Q: The target is a DUF4160 domain-containing protein from Cyanobacteriota.

Target sequence: MVKVAAFSVAGLTLSFRSRDHPPPHFHVHKLGWWEIRVFIDATVAENKLSYAYKFPKSLPRNFRGLTSDEERLLLIRVLEYREILLAEWMQKVCPSEDVQ

Starting nanobody: QVQLVESGGGLVQAGGSLRLSCAASGRTDSLIAMGWFRQAQGKEREFVATILTFDGKTYYTNSVKGRFTISRDDATNTVYLQMNSLKPEDTAIYYCAAATIFYSRGYGLAGNYDYWGQGTQVTVSS

The two are predicted to dock like this:
Amino acid sequence: MVKVAAFSVAGLTLSFRSRDHPPPHFHVHKLGWWEIRVFIDATVAENKLSYAYKFPKSLPRNFRGLTSDEERLLLIRVLEYREILLAEWMQKVCPSEDVQ
Amino acid sequence: QVQLVESGGGLVQAGGSLRLSCAASGRTDSLIAMGWFRQAQGKEREFVATILTFDGKTYYTNSVKGRFTISRDDATNTVYLQMNSLKPEDTAIYYCAAATIFYSRGYGLAGNYDYWGQGTQVTVSS
Repeated sequence: MVKVAAFSVAGLTLSFRSRDHPPPHFHVHKLGWWEIRVFIDATVAENKLSYAYKFPKSLPRNFRGLTSDEERLLLIRVLEYREILLAEWMQKVCPSEDVQ
Repeated sequence: QVQLVESGGGLVQAGGSLRLSCAASGRTDSLIAMGWFRQAQGKEREFVATILTFDGKTYYTNSVKGRFTISRDDATNTVYLQMNSLKPEDTAIYYCAAATIFYSRGYGLAGNYDYWGQGTQVTVSS
């Protein structure tokens, strides 16, 4: 995992996987709560946060997903930093061998 | 694997209500979303509603908002679709679907759902 350099969000860990599949995306962890993949190009195209949930195998009892405030903040940051995020993806991520 | 069994379909007059149920069994601990699609005769299968299993957040196609309500019973892995103010254009086979991955901008795409029920007919007479 390689830290996202484009921006940071308090309470969230933003990273790229060094080997991953297109389309360009980064991972957001709320430690002990959830992980999502955020799709950079789809977010910009839709003007709405495009993401997929990835869950740890064991969930906290009061587990909650992404809040509306977290979704809005991530959307604004992806729209603001999209070119930097895409450059980081191209530089830091190797395509998986399982990807066509 | 996961098995999905729908029930509650039938014939109803326009303006009426129906409640559909979908019971999930098998390896249900991997399911993140459960929802409903429908297919009218001669048309493609289309998205109706989905609910996230972990926090209960819901998503609807625009044509059913305010009329249909999706809900889930956490204890039984059963999802319900309450259909009110039914219209003849709601006539379709309704399919329960479940997914192991939730895509926030792809929840309406049938190809993102891994498991499917056999369907239940809903017929709304004018």

A: All structures and binding outcomes discussed here are computed predictions, not measurements.

Q: Numbering each chain sequentially, do Y59L, F102V and Y103I make the nanobody a better or worse binder?

A: A far worse one, by prediction, with no reliable pose. In the parent, the best design so far, CDR3's F102 packs against target Y53 and pairs backbones with it, while Y103 meets target F39 and A52. Y59 in CDR2 has no steady contact, so the CDR3 changes are likelier causes.

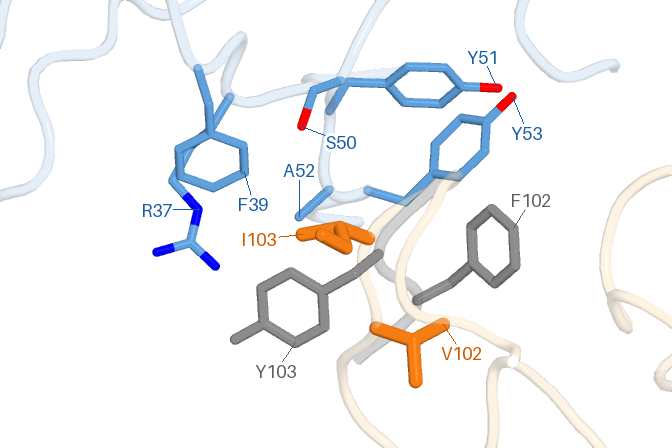
Y103I and F102V are overlaid on the parent's pose, old side chains gray and new orange, with target F39, A52 and Y53 in blue. Only one of the repeated predictions is pictured each time, with dashes for its possible hydrogen bonds; the text goes by what most predictions agree on, which may be fewer bonds.

Q: Are I32L, F54V and S104G harmful or helpful?

A: Very harmful, as modelled. I32 in CDR1 and F54 in CDR2 both lie against target Y53 and F55, and S104 in CDR3 hydrogen-bonds to the backbone of target L49 and Y51. No convincing complex remains, and the blame cannot be divided.

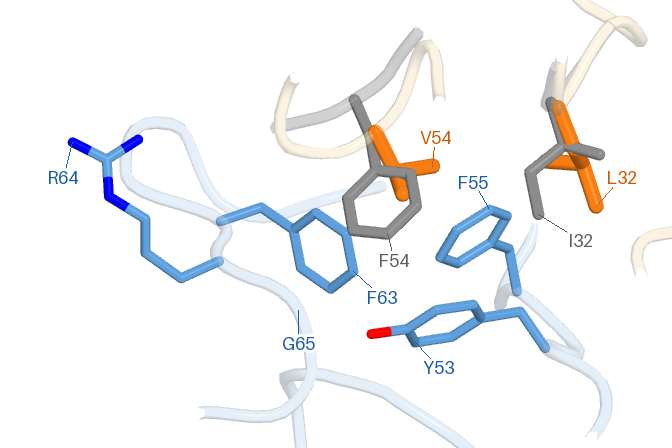
F54V and I32L are overlaid on the parent's pose near target Y53, F55 and F63.

Q: Is R105Y a gain-of-affinity substitution?

A: No, predicted affinity falls. R105 in CDR3 forms a salt bridge with target E46, despite the like charge of target K48 nearby. Neutral tyrosine cannot make that bridge, and its placement is uncertain.

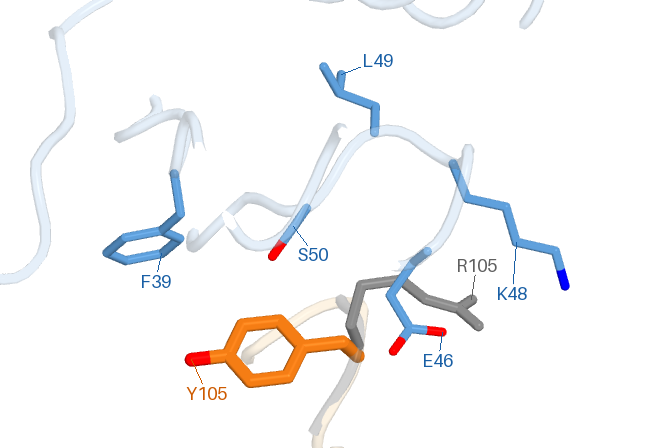
R105Y is shown with target E46, K48 and S50.

Q: Do Y59H, F102H and Y103L give a better or worse binder?

A: A far worse one is predicted, with no dependable pose. The binder again loses the F102 and Y103 rings that cover target Y53, A52 and F39, though no substitution is isolated.

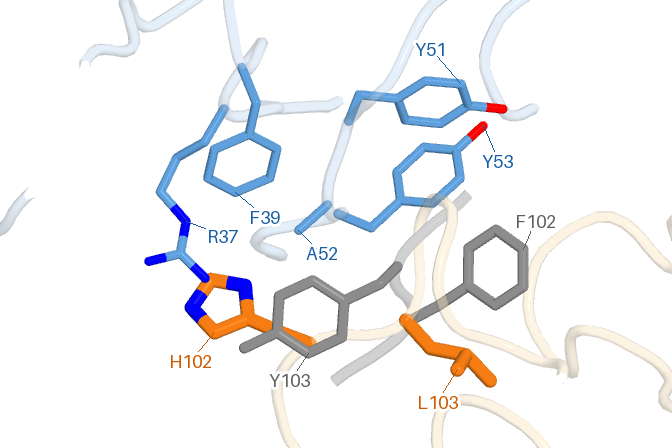
F102H and Y103L are overlaid on the parent's pose near target F39, A52 and Y53.

Q: Do I32H, T100E and I101E harm or help the complex?

A: They help in the model, and this becomes the parent. H32 keeps target F55 and trades target Y53 for L59. In CDR3, T100 and I101 have little or no contact, and the glutamates only graze the target, but neighbouring F102 gains packing on target F55. Better coverage of that target loop may explain the joint gain.

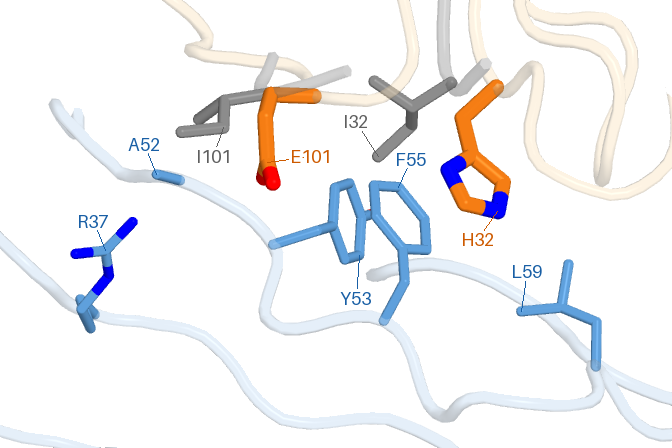
I32H and I101E appear beside target Y53, F55 and L59.

Q: Do F54L, S104N and R105G raise affinity?

A: No, expected affinity drops steeply, leaving no credible pose. The round removes an aromatic ring from target Y53, F55 and F63, a serine bonded to the target backbone, and the bridge to target E46. Any could matter.

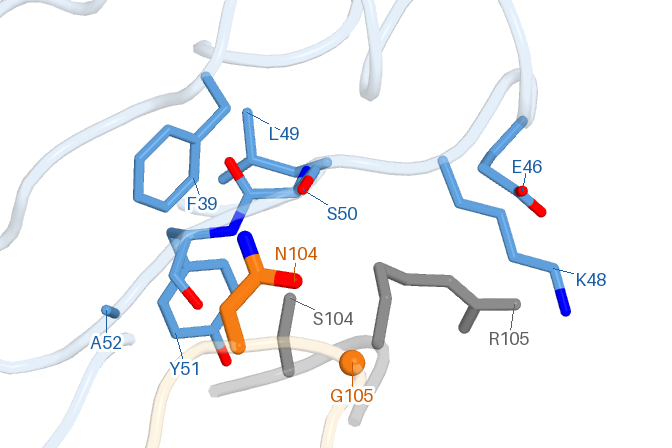
S104N and R105G are overlaid on the parent's pose near target E46, L49 and Y51.

Q: Does R105N alone make a better or worse binder?

A: Much worse, the prediction says, and the binding mode is unresolved. Asparagine is uncharged and probably too short to replace arginine's bridge to target E46 or its packing against target K48 and S50.

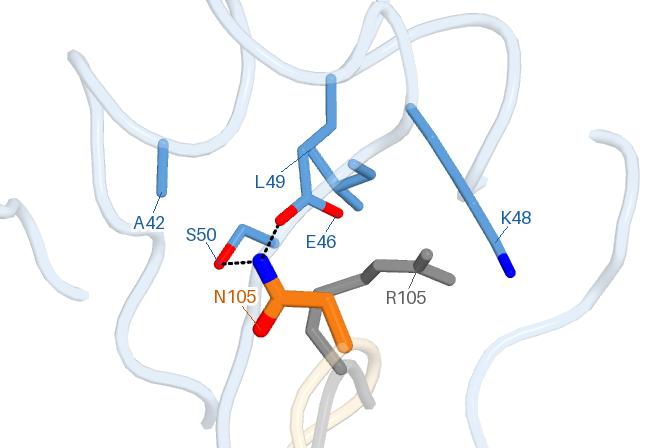
R105N is drawn with target E46, K48 and S50.

Q: Is F54I harmful or helpful?

A: Severely harmful to the computed complex, which has no trustworthy pose. F54 rests among target Y53, F55 and F63. Isoleucine is also hydrophobic, so this aromatic cluster seems to need a flat ring's shape and reach.

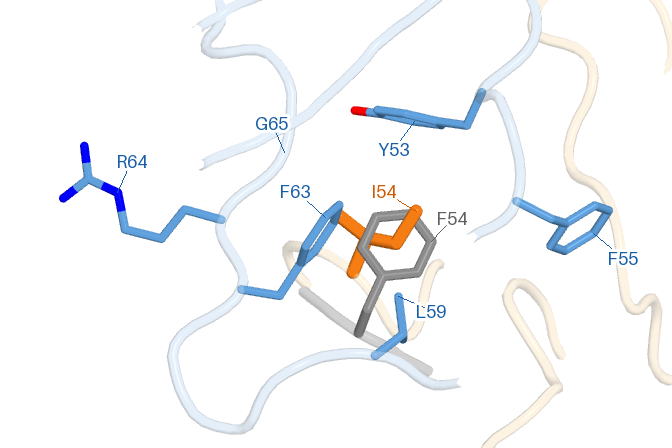
F54I appears among target Y53, F55 and F63.

Q: Do E101I, S104D and R105N bring a gain in affinity?

A: No, a large predicted loss, without a settled pose. E101 only brushes target Y53 and F55, and R105N is already damaging alone. Aspartate may also suit the backbone of target L49 and Y51 poorly, since its side chain cannot donate hydrogen bonds as serine's can.

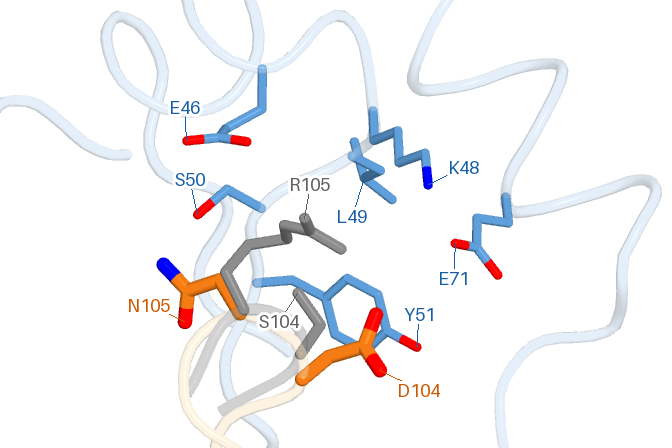
R105N and S104D are overlaid on the parent's pose near target E46, L49 and Y51.

Q: Is the binder better or worse with F54Y, F102Y and S104T?

A: Far worse in the model, which cannot place it reliably. Both rings facing target Y53 and F55 gain hydroxyls, and the serine against target Y51 gains a methyl. The fit may be too close for at least one of these conservative changes.

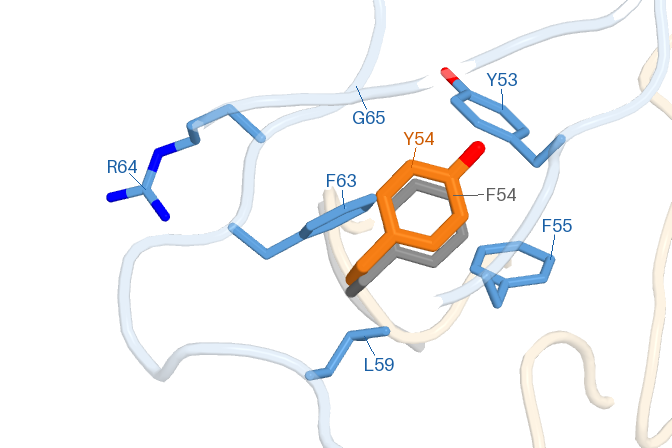
F54Y is overlaid on the parent's pose near target Y53, F55 and F63.

Q: Are H32L, E100T and G111D harmful or helpful?

A: Strongly harmful, by prediction, with no clear pose. H32 lies against target F55 and L59, E100 skims target F55, and G111 in CDR3 has no steady contact. Losing histidine is a plausible cause, but replacing glycine could also reshape the loop.

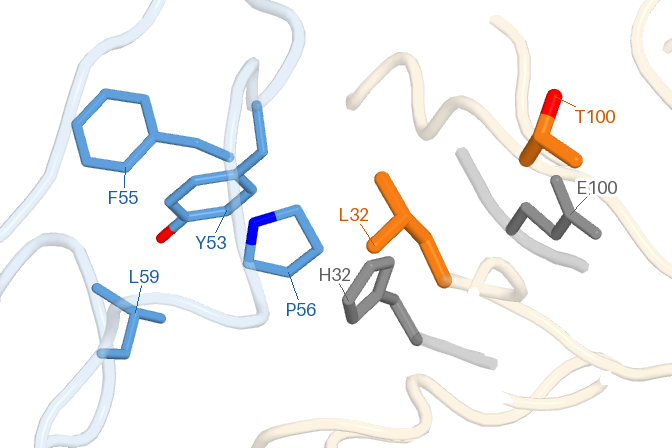
H32L and E100T are shown with target F55 and L59.

Q: Does Y103I increase affinity?

A: No, computed affinity falls sharply and the pose becomes uncertain. Y103 sits against target A52, between binder residues that pair with the target strand. Isoleucine may disturb that arrangement.

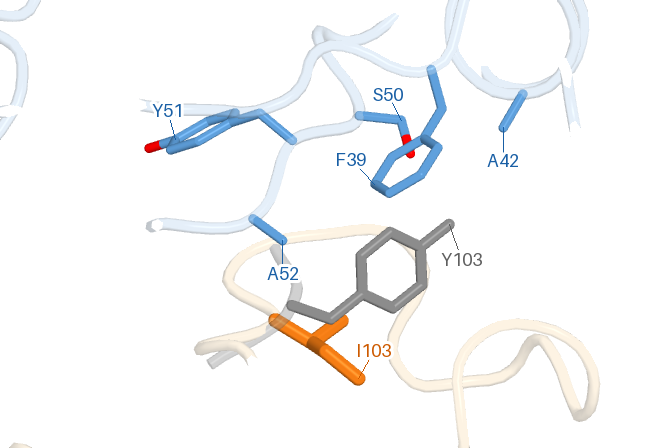
Y103I is drawn beside target F39 and A52.

Q: Does F102W give a better or worse binder?

A: A far worse one is expected, with no secure placement. The larger indole may not fit against target Y53 and F55 while preserving the backbone bond to Y53.

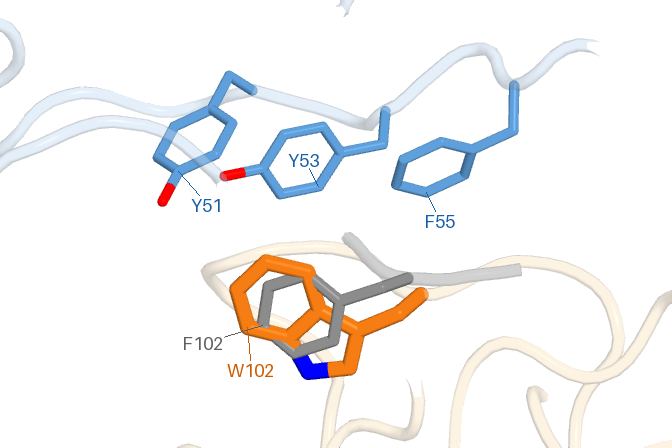
F102W appears with target Y51, Y53 and F55.

Q: Does F102L harm or help?

A: It greatly harms the modelled complex, again leaving no firm pose. Leucine probably covers target Y53 and F55 less well than phenylalanine, so both size and shape appear to count.

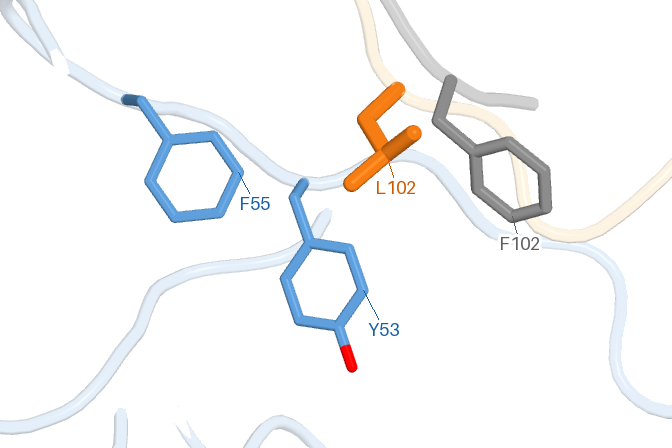
F102L is shown beside target Y53 and F55.

Q: Is D55N a gain-of-affinity substitution?

A: Yes, predicted affinity improves, and N55 is carried forward. In CDR2, D55 only grazes target Y53 and G65, whereas N55 packs against target R64 and hydrogen-bonds to its backbone. Binder F54 now reaches R64 too. An amide can donate a hydrogen bond, which may be its advantage over the carboxylate.

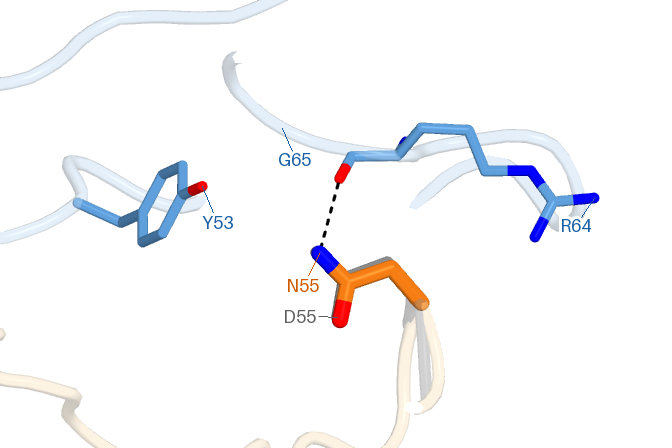
D55N is drawn with target Y53, R64 and G65.

Q: Is the binder better or worse with Y103L?

A: Far worse, as computed, and without a convincing pose. Like isoleucine, leucine substitutes poorly for tyrosine beside target A52, suggesting that branched aliphatic side chains are unsuited here.

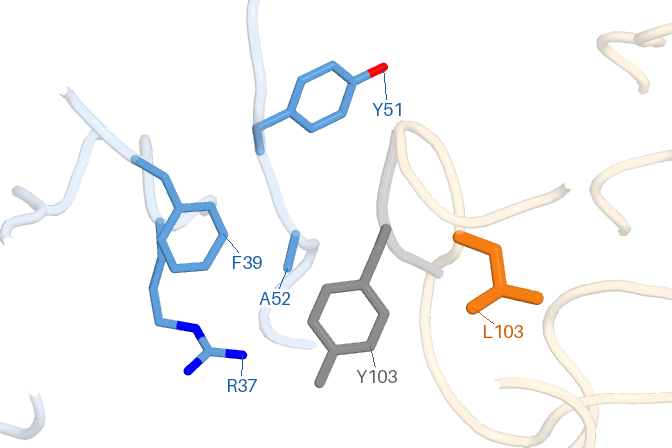
Y103L is overlaid on the parent's pose near target F39 and A52.

Q: Is Y103S harmful or helpful?

A: Helpful, by prediction, and it joins the parent. Serine keeps the contact with target A52, while binder R105 shifts its packing from target K48 to A42 and E46. The ring is thus dispensable. Serine shares a hydroxyl with tyrosine, unlike leucine or isoleucine, and its smaller size may let the loop settle.

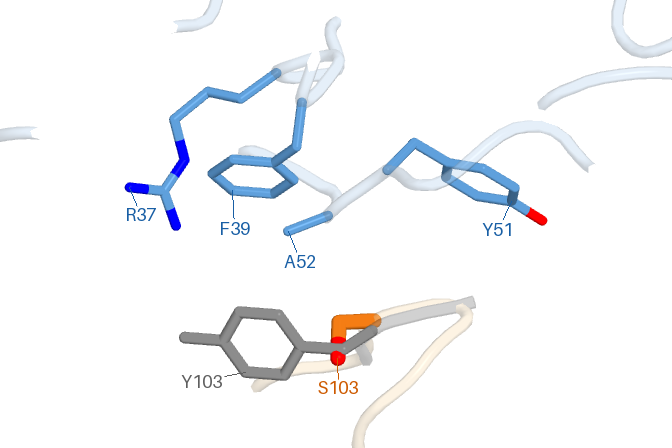
Y103S appears beside target F39, Y51 and A52.

Q: Does R105F improve affinity?

A: No, predicted affinity is about unchanged, so the parent keeps arginine. Phenylalanine gives up the bridge to target E46 and contacts with A42 and S50, resting instead on target F39 and Y51. Aromatic packing may compensate, though the contacts do not explain why tyrosine fares worse in an earlier parent.

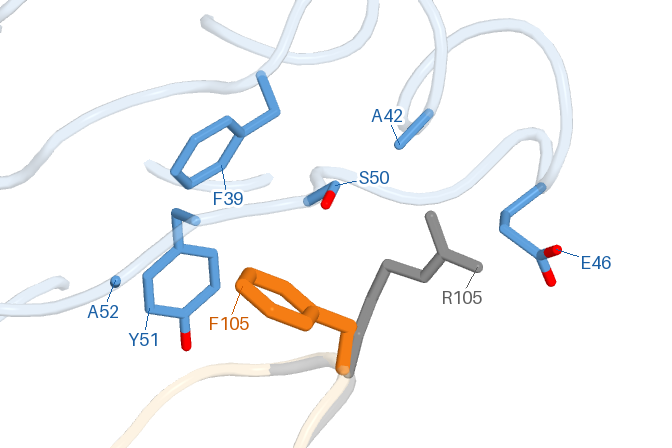
R105F is shown with target F39, E46 and Y51.

Q: Does F102V make a better or worse binder?

A: Far worse, in the prediction. Valine retains the backbone bond to target Y53 and packing on Y53 and F55. Elsewhere, however, binder H32 loses target L59, binder K57 loses its salt bridge to target E71, and binder R105 loses target A42. The phenyl ring may help position the whole binder.

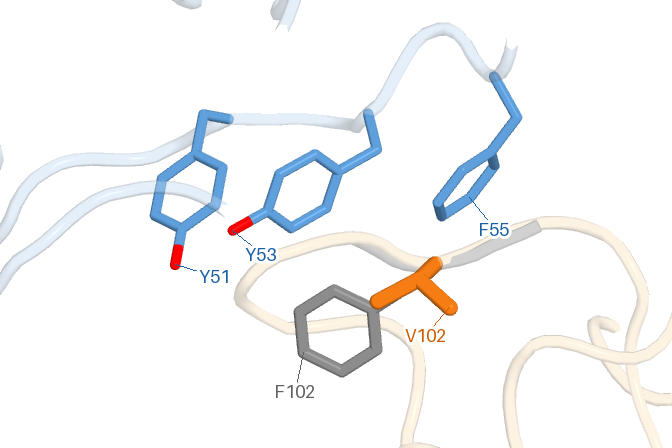
F102V is drawn with target Y51, Y53 and F55.

Q: Which design is best overall?

A: The one carrying I32H, D55N, T100E, I101E and Y103S, predicted to bind far better than the start, with a confidently modelled interface.

Its sequence: QVQLVESGGGLVQAGGSLRLSCAASGRTDSLHAMGWFRQAQGKEREFVATILTFNGKTYYTNSVKGRFTISRDDATNTVYLQMNSLKPEDTAIYYCAAAEEFSSRGYGLAGNYDYWGQGTQVTVSS

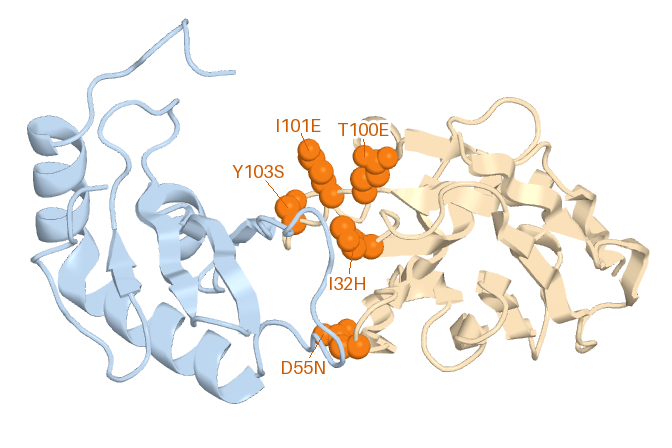
The final complex shows the target in pale blue and the binder in pale orange, with substituted side chains as orange spheres.

Q: What does this target want from a binder?

A: The predictions favor a CDR3 that pairs backbones with target Y53 and Y51 through binder F102 and S104, with a small polar serine between them. S104 looks important from its hydrogen bonds, though it is never changed alone. Binder F54 and F102 supply phenyl rings for target Y53 and F55, with binder H32 alongside. Around them, binder N55 offers an amide to the backbone of target R64, and binder K57 and R105 pair with target E71 and E46, although phenylalanine is comparable at 105.

On the binder, the predictions disfavor isoleucine at 54, tryptophan, leucine or valine at 102, leucine or isoleucine at 103, and asparagine or, less severely, tyrosine at 105.